Researcher: The target is 4-carboxymuconolactone decarboxylase, with this sequence: MTYQSPNASAPKTGAPNSGESRLERGKRALAEIDGEAGRNVIAALADIAPDFANYVFEFPFGDIYSRPGLDLRSREIATIAALTAMGTATPQLKVHIEAGLNVGLTRDEITEIIIQMAVYAGFPAALNGLFAAKDVFAARFPVQKGPSDIRSGVQAGARS

The starting minibinder is: GLTPAERADILVDMRDEKIRQRHISRRIADLKQMLKDAGNDTDKRAELKYSIAYTNKRLRAHIKFYNKLLGKL

Structure prediction before any mutation:
Amino acid sequence: MTYQSPNASAPKTGAPNSGESRLERGKRALAEIDGEAGRNVIAALADIAPDFANYVFEFPFGDIYSRPGLDLRSREIATIAALTAMGTATPQLKVHIEAGLNVGLTRDEITEIIIQMAVYAGFPAALNGLFAAKDVFAARFPVQKGPSDIRSGVQAGARS
Amino acid sequence: GLTPAERADILVDMRDEKIRQRHISRRIADLKQMLKDAGNDTDKRAELKYSIAYTNKRLRAHIKFYNKLLGKL
């Protein structure tokens, strides 16, 4: 009798024999993707929903994002697009725009992803996404418009 | 010792880590080319230098994890 197990899309069945649980894999992936901002949101819910924090580590990041069939940068492209198109999760969109920068997307690339959603979700969703991206870019790159630190003394330099 | 199934799982994970390393390395090369092409745009150059540094840190973490898996064999 010949029987082939399903070719699992997940990298593993959660067995500890590789030395990493779903939780630890998820924490490692989240640390790479969402950085401190994403972890702070999850930690802020630990007092009222501690199991939910574990679910966020285990399933979206440990199971889905850790699947080898799509690289992490491409996954953040898809996530930014989906959250922009949904239009109802702006705080999570901002978290994932920051994650996009962390996985090597440029500001120009993130802007293009969001603009493309005008085709599929309409201009209001795309405009809201662009304003969300603008907020994240300003926070991450204050040098490009730093009124007090970067432009100290009105660009203490030779600016005309 | 490792069972044959446990060894096979580790080998799959190691293969997957090599694939991730290749994707990250390719992105580093792309970011470096973008930096070369940015000319005198100081804002874009600062972004690209940050992205390259962060992406190199990611690559090192994946190499470290691969070596951890190798040590289990």

Modeller: Every structure and binding outcome here is a computational prediction, and none comes from an experiment.

Researcher: The first trial is D43N, in the binder's second helix. What happens?

Modeller: Computed binding goes down. D43 holds the target's R107 through a salt bridge and a backbone hydrogen bond, whereas N43 hardly meets it. Asparagine is about the same size but neutral, so the lost charge pairing is the likely cause.

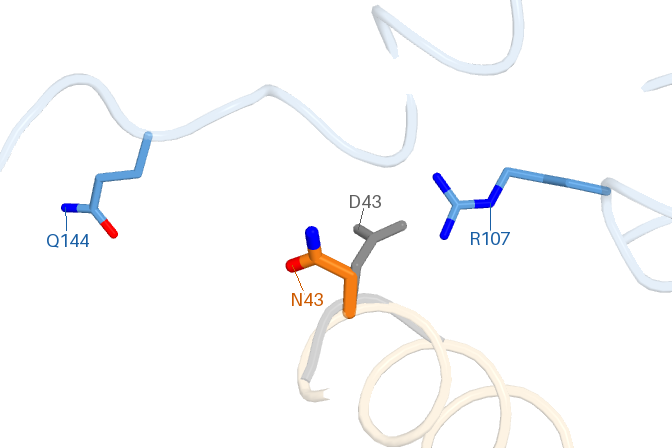
D43N beside target R107, with the old side chain gray, the new one orange and target residues blue. Here and below, any dashes link polar atoms that lie close in one sampled model; the description keeps to bonds found in a majority of the models.

Researcher: What about R27E, in the first helix?

Modeller: Computed binding holds about level, and the start remains the best design so far. R27 pairs with the target's E109 and hydrogen bonds to its G104 backbone, but lies against the positive R73. E27 gives up these contacts and sits near another like charge, target D71. The binder shifts and its D13 finds a salt bridge with target K12, so gains may offset losses.

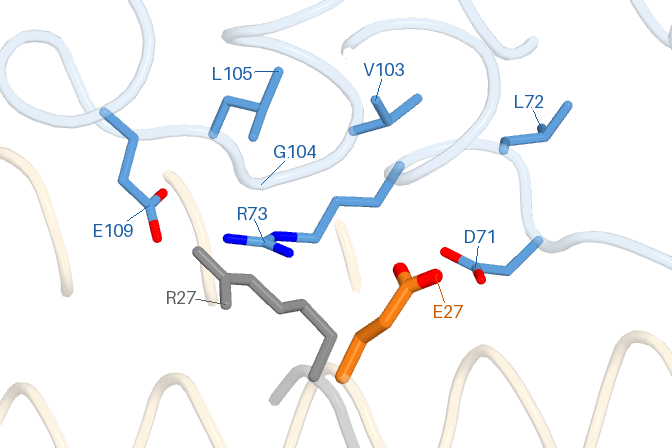
R27E with target D71, R73, G104 and E109.

Researcher: And R20M, on the same helix?

Modeller: It is predicted to diminish binding. R20 donates a hydrogen bond to the backbone of target S66. Methionine's side chain cannot, and rests on target P68 instead. Binder D13 also loses its hydrogen bond to target S18, and new contacts near the binder's N-terminus apparently fail to compensate.

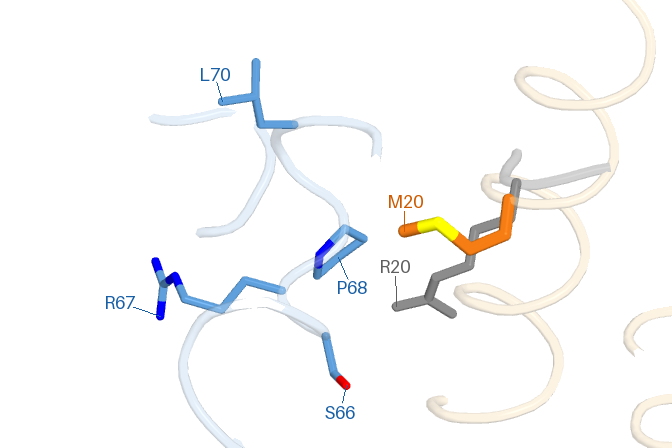
R20M near target S66 and P68.

Researcher: How do L48M and Y54N fare together in the second helix?

Modeller: Computed binding goes up, making this the best design so far, and both edits carry forward. L48 only grazes target T106, while the longer, flexible methionine settles against it. Y54 leans on target N102, and the smaller N54 hydrogen bonds to that residue's backbone. Either edit, or both, could supply the gain.

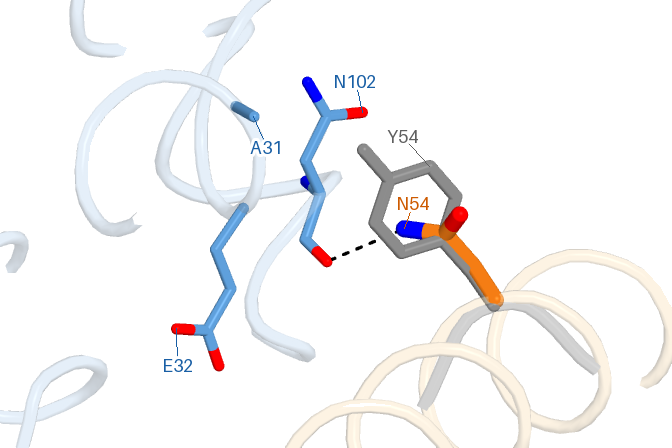
Y54N with target A31, E32 and N102.

Researcher: What does F65K do, toward the end of that helix?

Modeller: It sends computed binding down sharply. The phenylalanine ring lies against the target's E20 and R28. Lysine loses the E20 contact and brings a positive charge next to R28, so it probably trades a broad packing surface for repulsion.

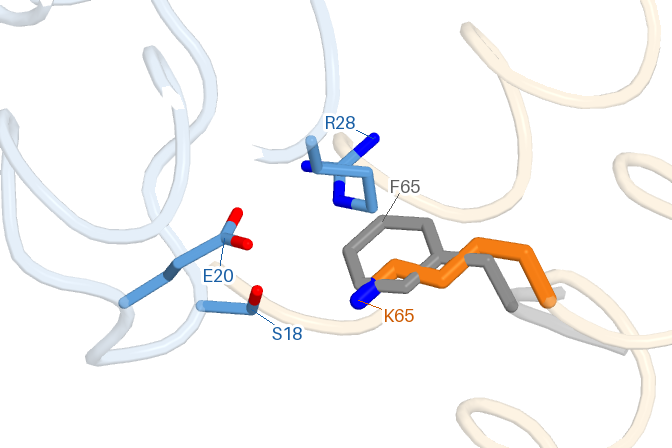
F65K beside target E20 and R28.

Researcher: Back in the first helix, what comes of M34N?

Modeller: Computed binding goes down. M34 merely brushes the target's T106 and E109, and N34 brushes only T106. Such faint contacts do not explain the drop.

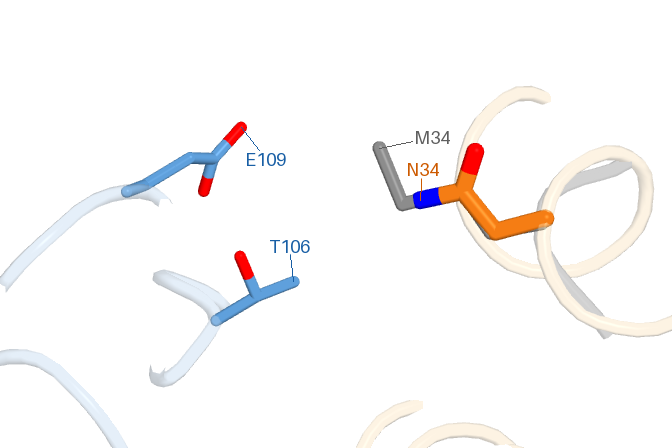
M34N near target T106 and E109.

Researcher: What is the prediction for E47W, in the second helix?

Modeller: This edit is predicted to diminish binding greatly. E47 nestles among the target's T106, R107 and F141, with both a salt bridge to R107 and a hydrogen bond to its backbone. The tryptophan variant cannot be placed reliably on the target, so its contacts are unknown. A bulky, neutral ring presumably cannot do the carboxylate's work.

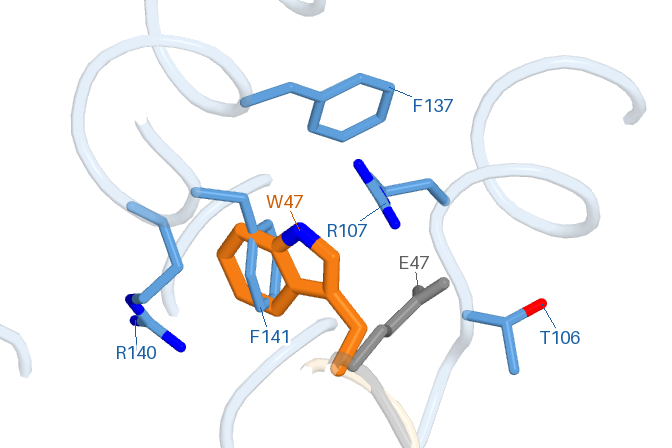
E47W laid onto the earlier design's pose, with target T106, R107 and F141.

Researcher: And E47D at the same position?

Modeller: Again computed binding goes far down. Aspartate keeps both bonds to target R107, but it is one carbon shorter, loses touch with target F141 and lies near the negative target D108. Binder D43 also loses its salt bridge to R107. The site seems to need glutamate's reach as well as its charge.

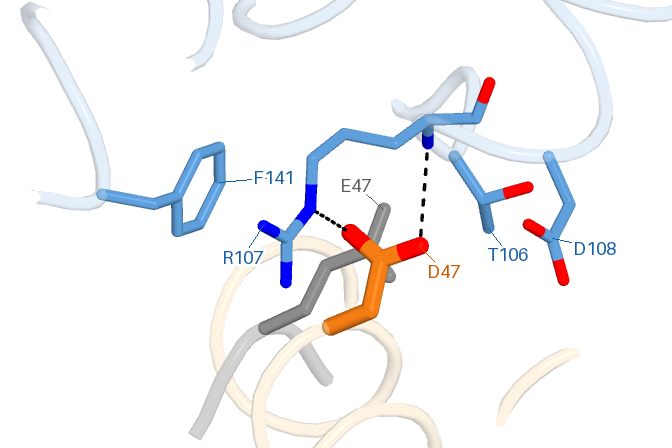
E47D among target T106, R107, D108 and F141.

Researcher: One turn along, how does Y50F compare?

Modeller: Computed binding is essentially unchanged, and the edit is not kept. Y50 hydrogen bonds to target R140 and lies against both R140 and F141. Phenylalanine retains only the packing with R140, which suggests the hydroxyl is dispensable while a ring remains.

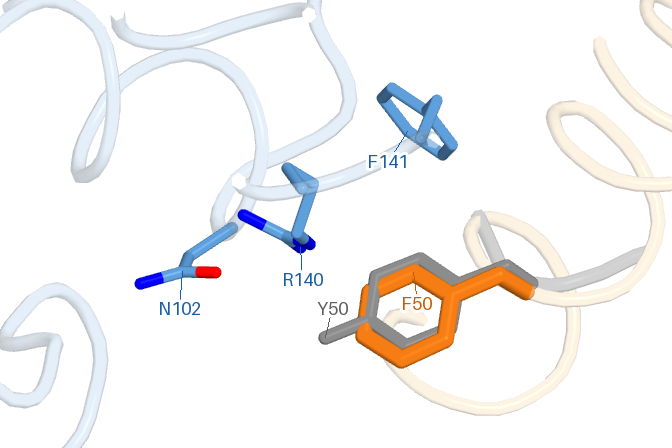
Y50F beside target R140 and F141.

Researcher: What about E6Y, early in the first helix?

Modeller: There is no clear change in computed binding, so E6 stays. The glutamate skims target N17, while tyrosine rests on target S18. Added contact with this loop appears to be worth little from here.

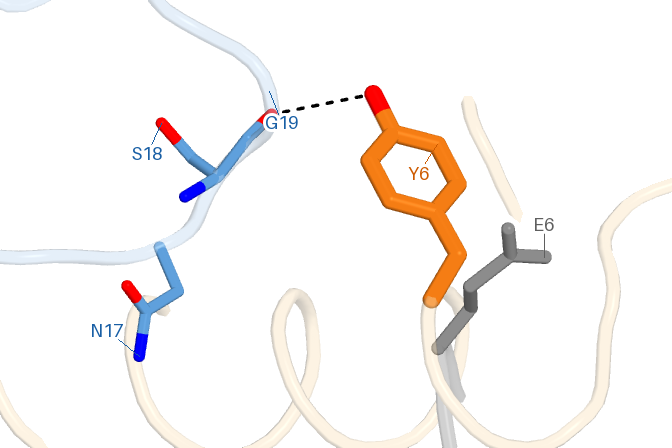
E6Y with target N17, S18 and G19.

Researcher: How does M48N turn out, in the second helix?

Modeller: It is predicted to diminish binding. The short, polar asparagine scarcely reaches target T106, where methionine makes steady contact. The binder also shifts, and its D9 and D13 lose contacts with the target's N17 and S18 loop. Methionine's nonpolar length may help seat the whole binder.

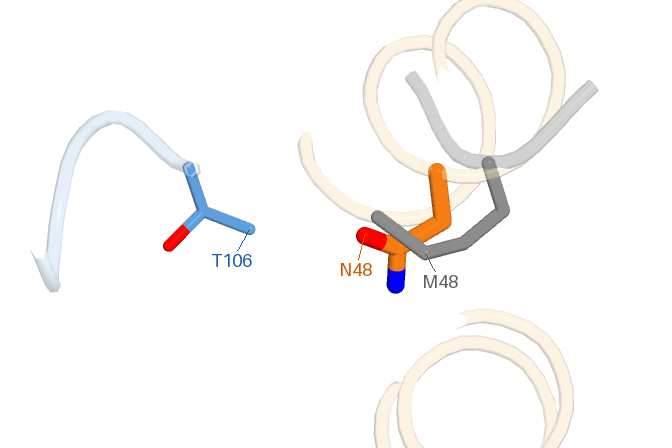
M48N next to target T106.

Researcher: Suppose that helix takes both D43E and Y50E?

Modeller: Computed binding goes down. E43 keeps the negative charge yet loses the salt bridge to target R107, perhaps because it is too long. E50 forms a salt bridge with target R140 but gives up the ring's packing against R140 and F141. Binder D13 and N54 also lose hydrogen bonds to the target backbone. Neither edit can be blamed alone.

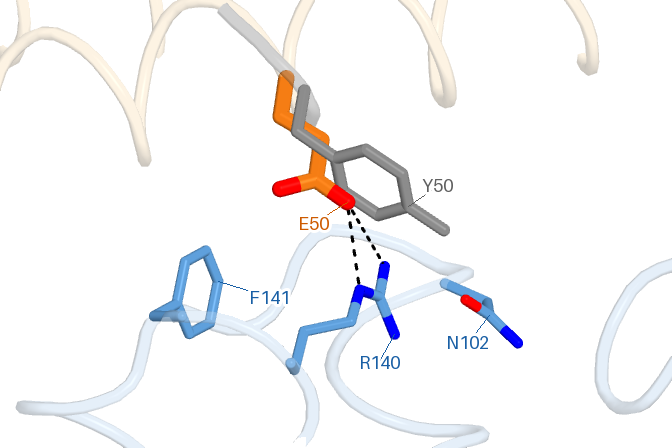
Y50E with target N102, R140 and F141.

Researcher: What follows from D30E in the first helix with S51L in the second?

Modeller: The pair is predicted to boost binding, and both edits join the best design so far. D30 has no lasting target contact, whereas the longer E30 reaches a salt bridge with target R73. S51 lightly touches the target's L101 and G104, while leucine fits against L101 and T106. Charge pairing and nonpolar burial are both plausible contributors, and this trial cannot separate them.

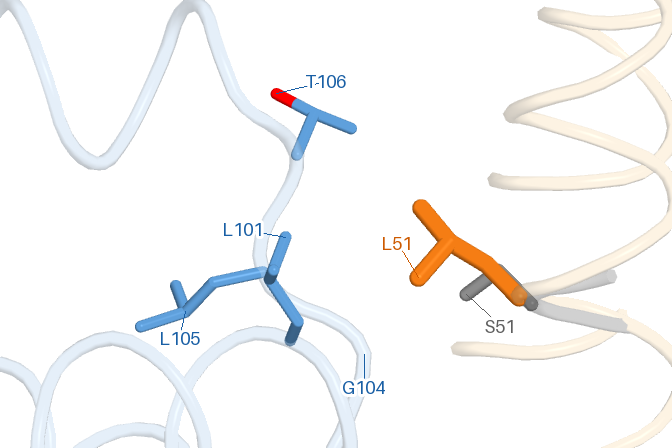
S51L among target L101, G104, L105 and T106.

Researcher: And I24N, in the first helix?

Modeller: Computed binding goes down. Neither residue makes steady contact with the target, so there is no direct explanation. Isoleucine may support the binder's own fold, since asparagine is more polar and less suited to a helix.

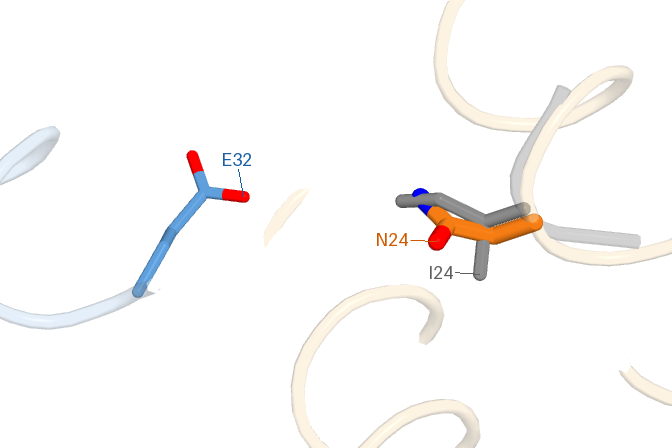
I24N shown with target E32.

Researcher: What happens with R20M and E47V together, one on each helix?

Modeller: They are predicted to diminish binding severely. No dependable bound arrangement emerges, so the new contacts are unknown. Neither new side chain could reproduce the old polar bonds, from binder R20 to target S66 and from binder E47 to target R107. R20M is unfavorable alone in an earlier design, so valine's share is uncertain.

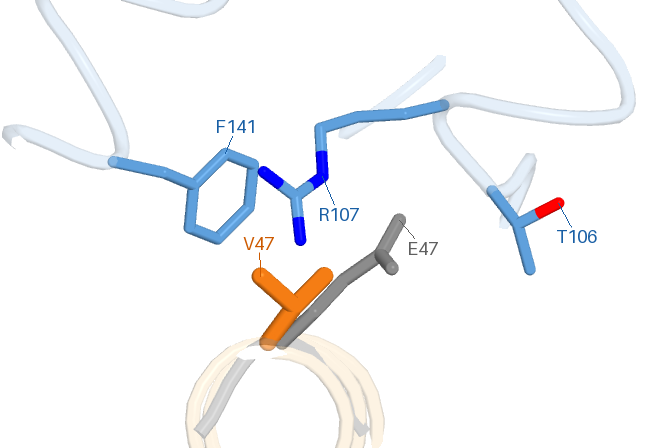
E47V laid onto the earlier design's pose, with target T106, R107 and F141.

Researcher: What does T55Q do, midway along the second helix?

Modeller: Computed binding goes up, and this becomes the best design so far. Threonine just grazes target G104. Glutamine extends across the target's V103 and G104 and hydrogen bonds to the backbone of N102. Its longer, polar-tipped side chain probably bridges a gap, outweighing the lost contact between binder I10 and target S18.

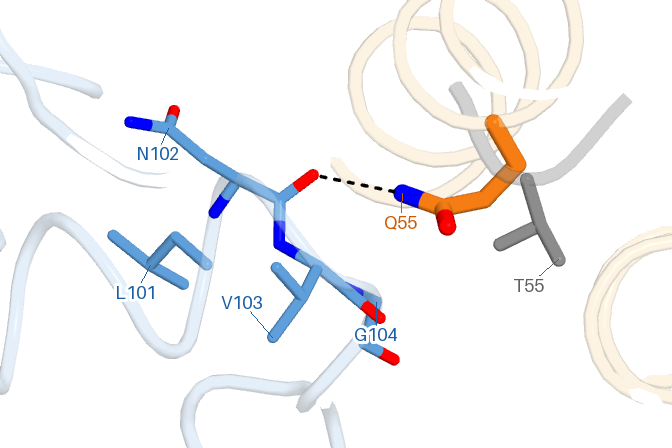
T55Q beside target N102, V103 and G104.

Researcher: How about H23N with R27W, in the first helix?

Modeller: Together they take computed binding down. H23 rests on target D71, which N23 hardly reaches. W27 keeps the hydrogen bond to the target's G104 backbone and lies against R73, G104 and E109, but loses the salt bridge to E109. The earlier tolerance of R27E hints at a role for H23, though tryptophan's bulk could also be responsible.

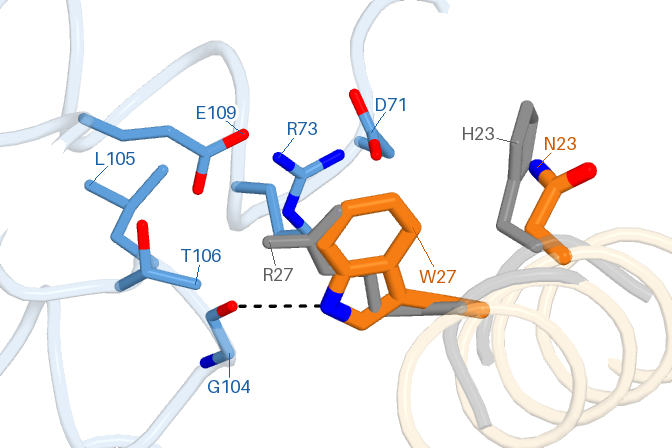
H23N and R27W with target D71, R73, G104 and E109.

Researcher: Which design is best overall?

Modeller: The one carrying D30E, L48M, S51L, Y54N and T55Q. Its computed binding is far above the starting design's, and its interface is predicted with confidence. Its sequence is: GLTPAERADILVDMRDEKIRQRHISRRIAELKQMLKDAGNDTDKRAEMKYLIANQNKRLRAHIKFYNKLLGKL

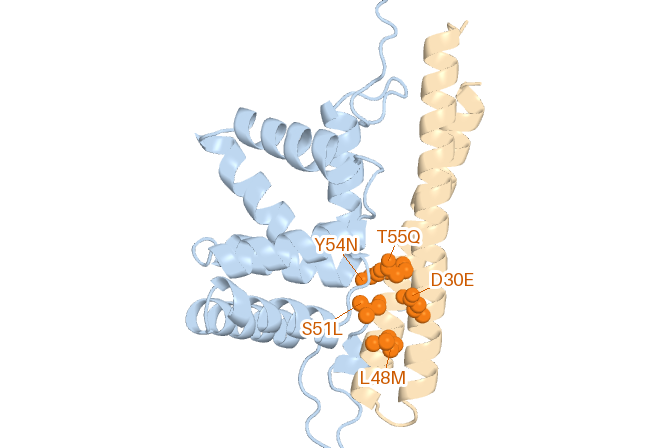
The whole final complex, with the target pale blue, the binder pale orange and side chains that differ from the start as orange spheres.

Researcher: So what does this target want from a binder?

Modeller: The predictions favor acids of the proper length around target R107: glutamate at binder position 47 above all, and aspartate at 43. They also favor phenylalanine at 65 against target E20 and R28, and arginine at 20 to reach the target's S66 backbone.

Along the target's stretch from L101 to T106, they favor side chains long enough to make contact, namely the binder's nonpolar M48 and polar Q55. Binder L51, E30 and N54 belong to favorable pairs, but none is tested alone, and the last two make no steady target contact in the final model. Binder I24 and M34 are worth keeping despite little or no contact, while positions 6, 27 and 50 each tolerate a substitution.

The predictions argue against shortening or neutralizing binder E47, putting a positive charge beside target R28, and replacing the binder's nonpolar residues at 24, 34 or 48 with asparagine.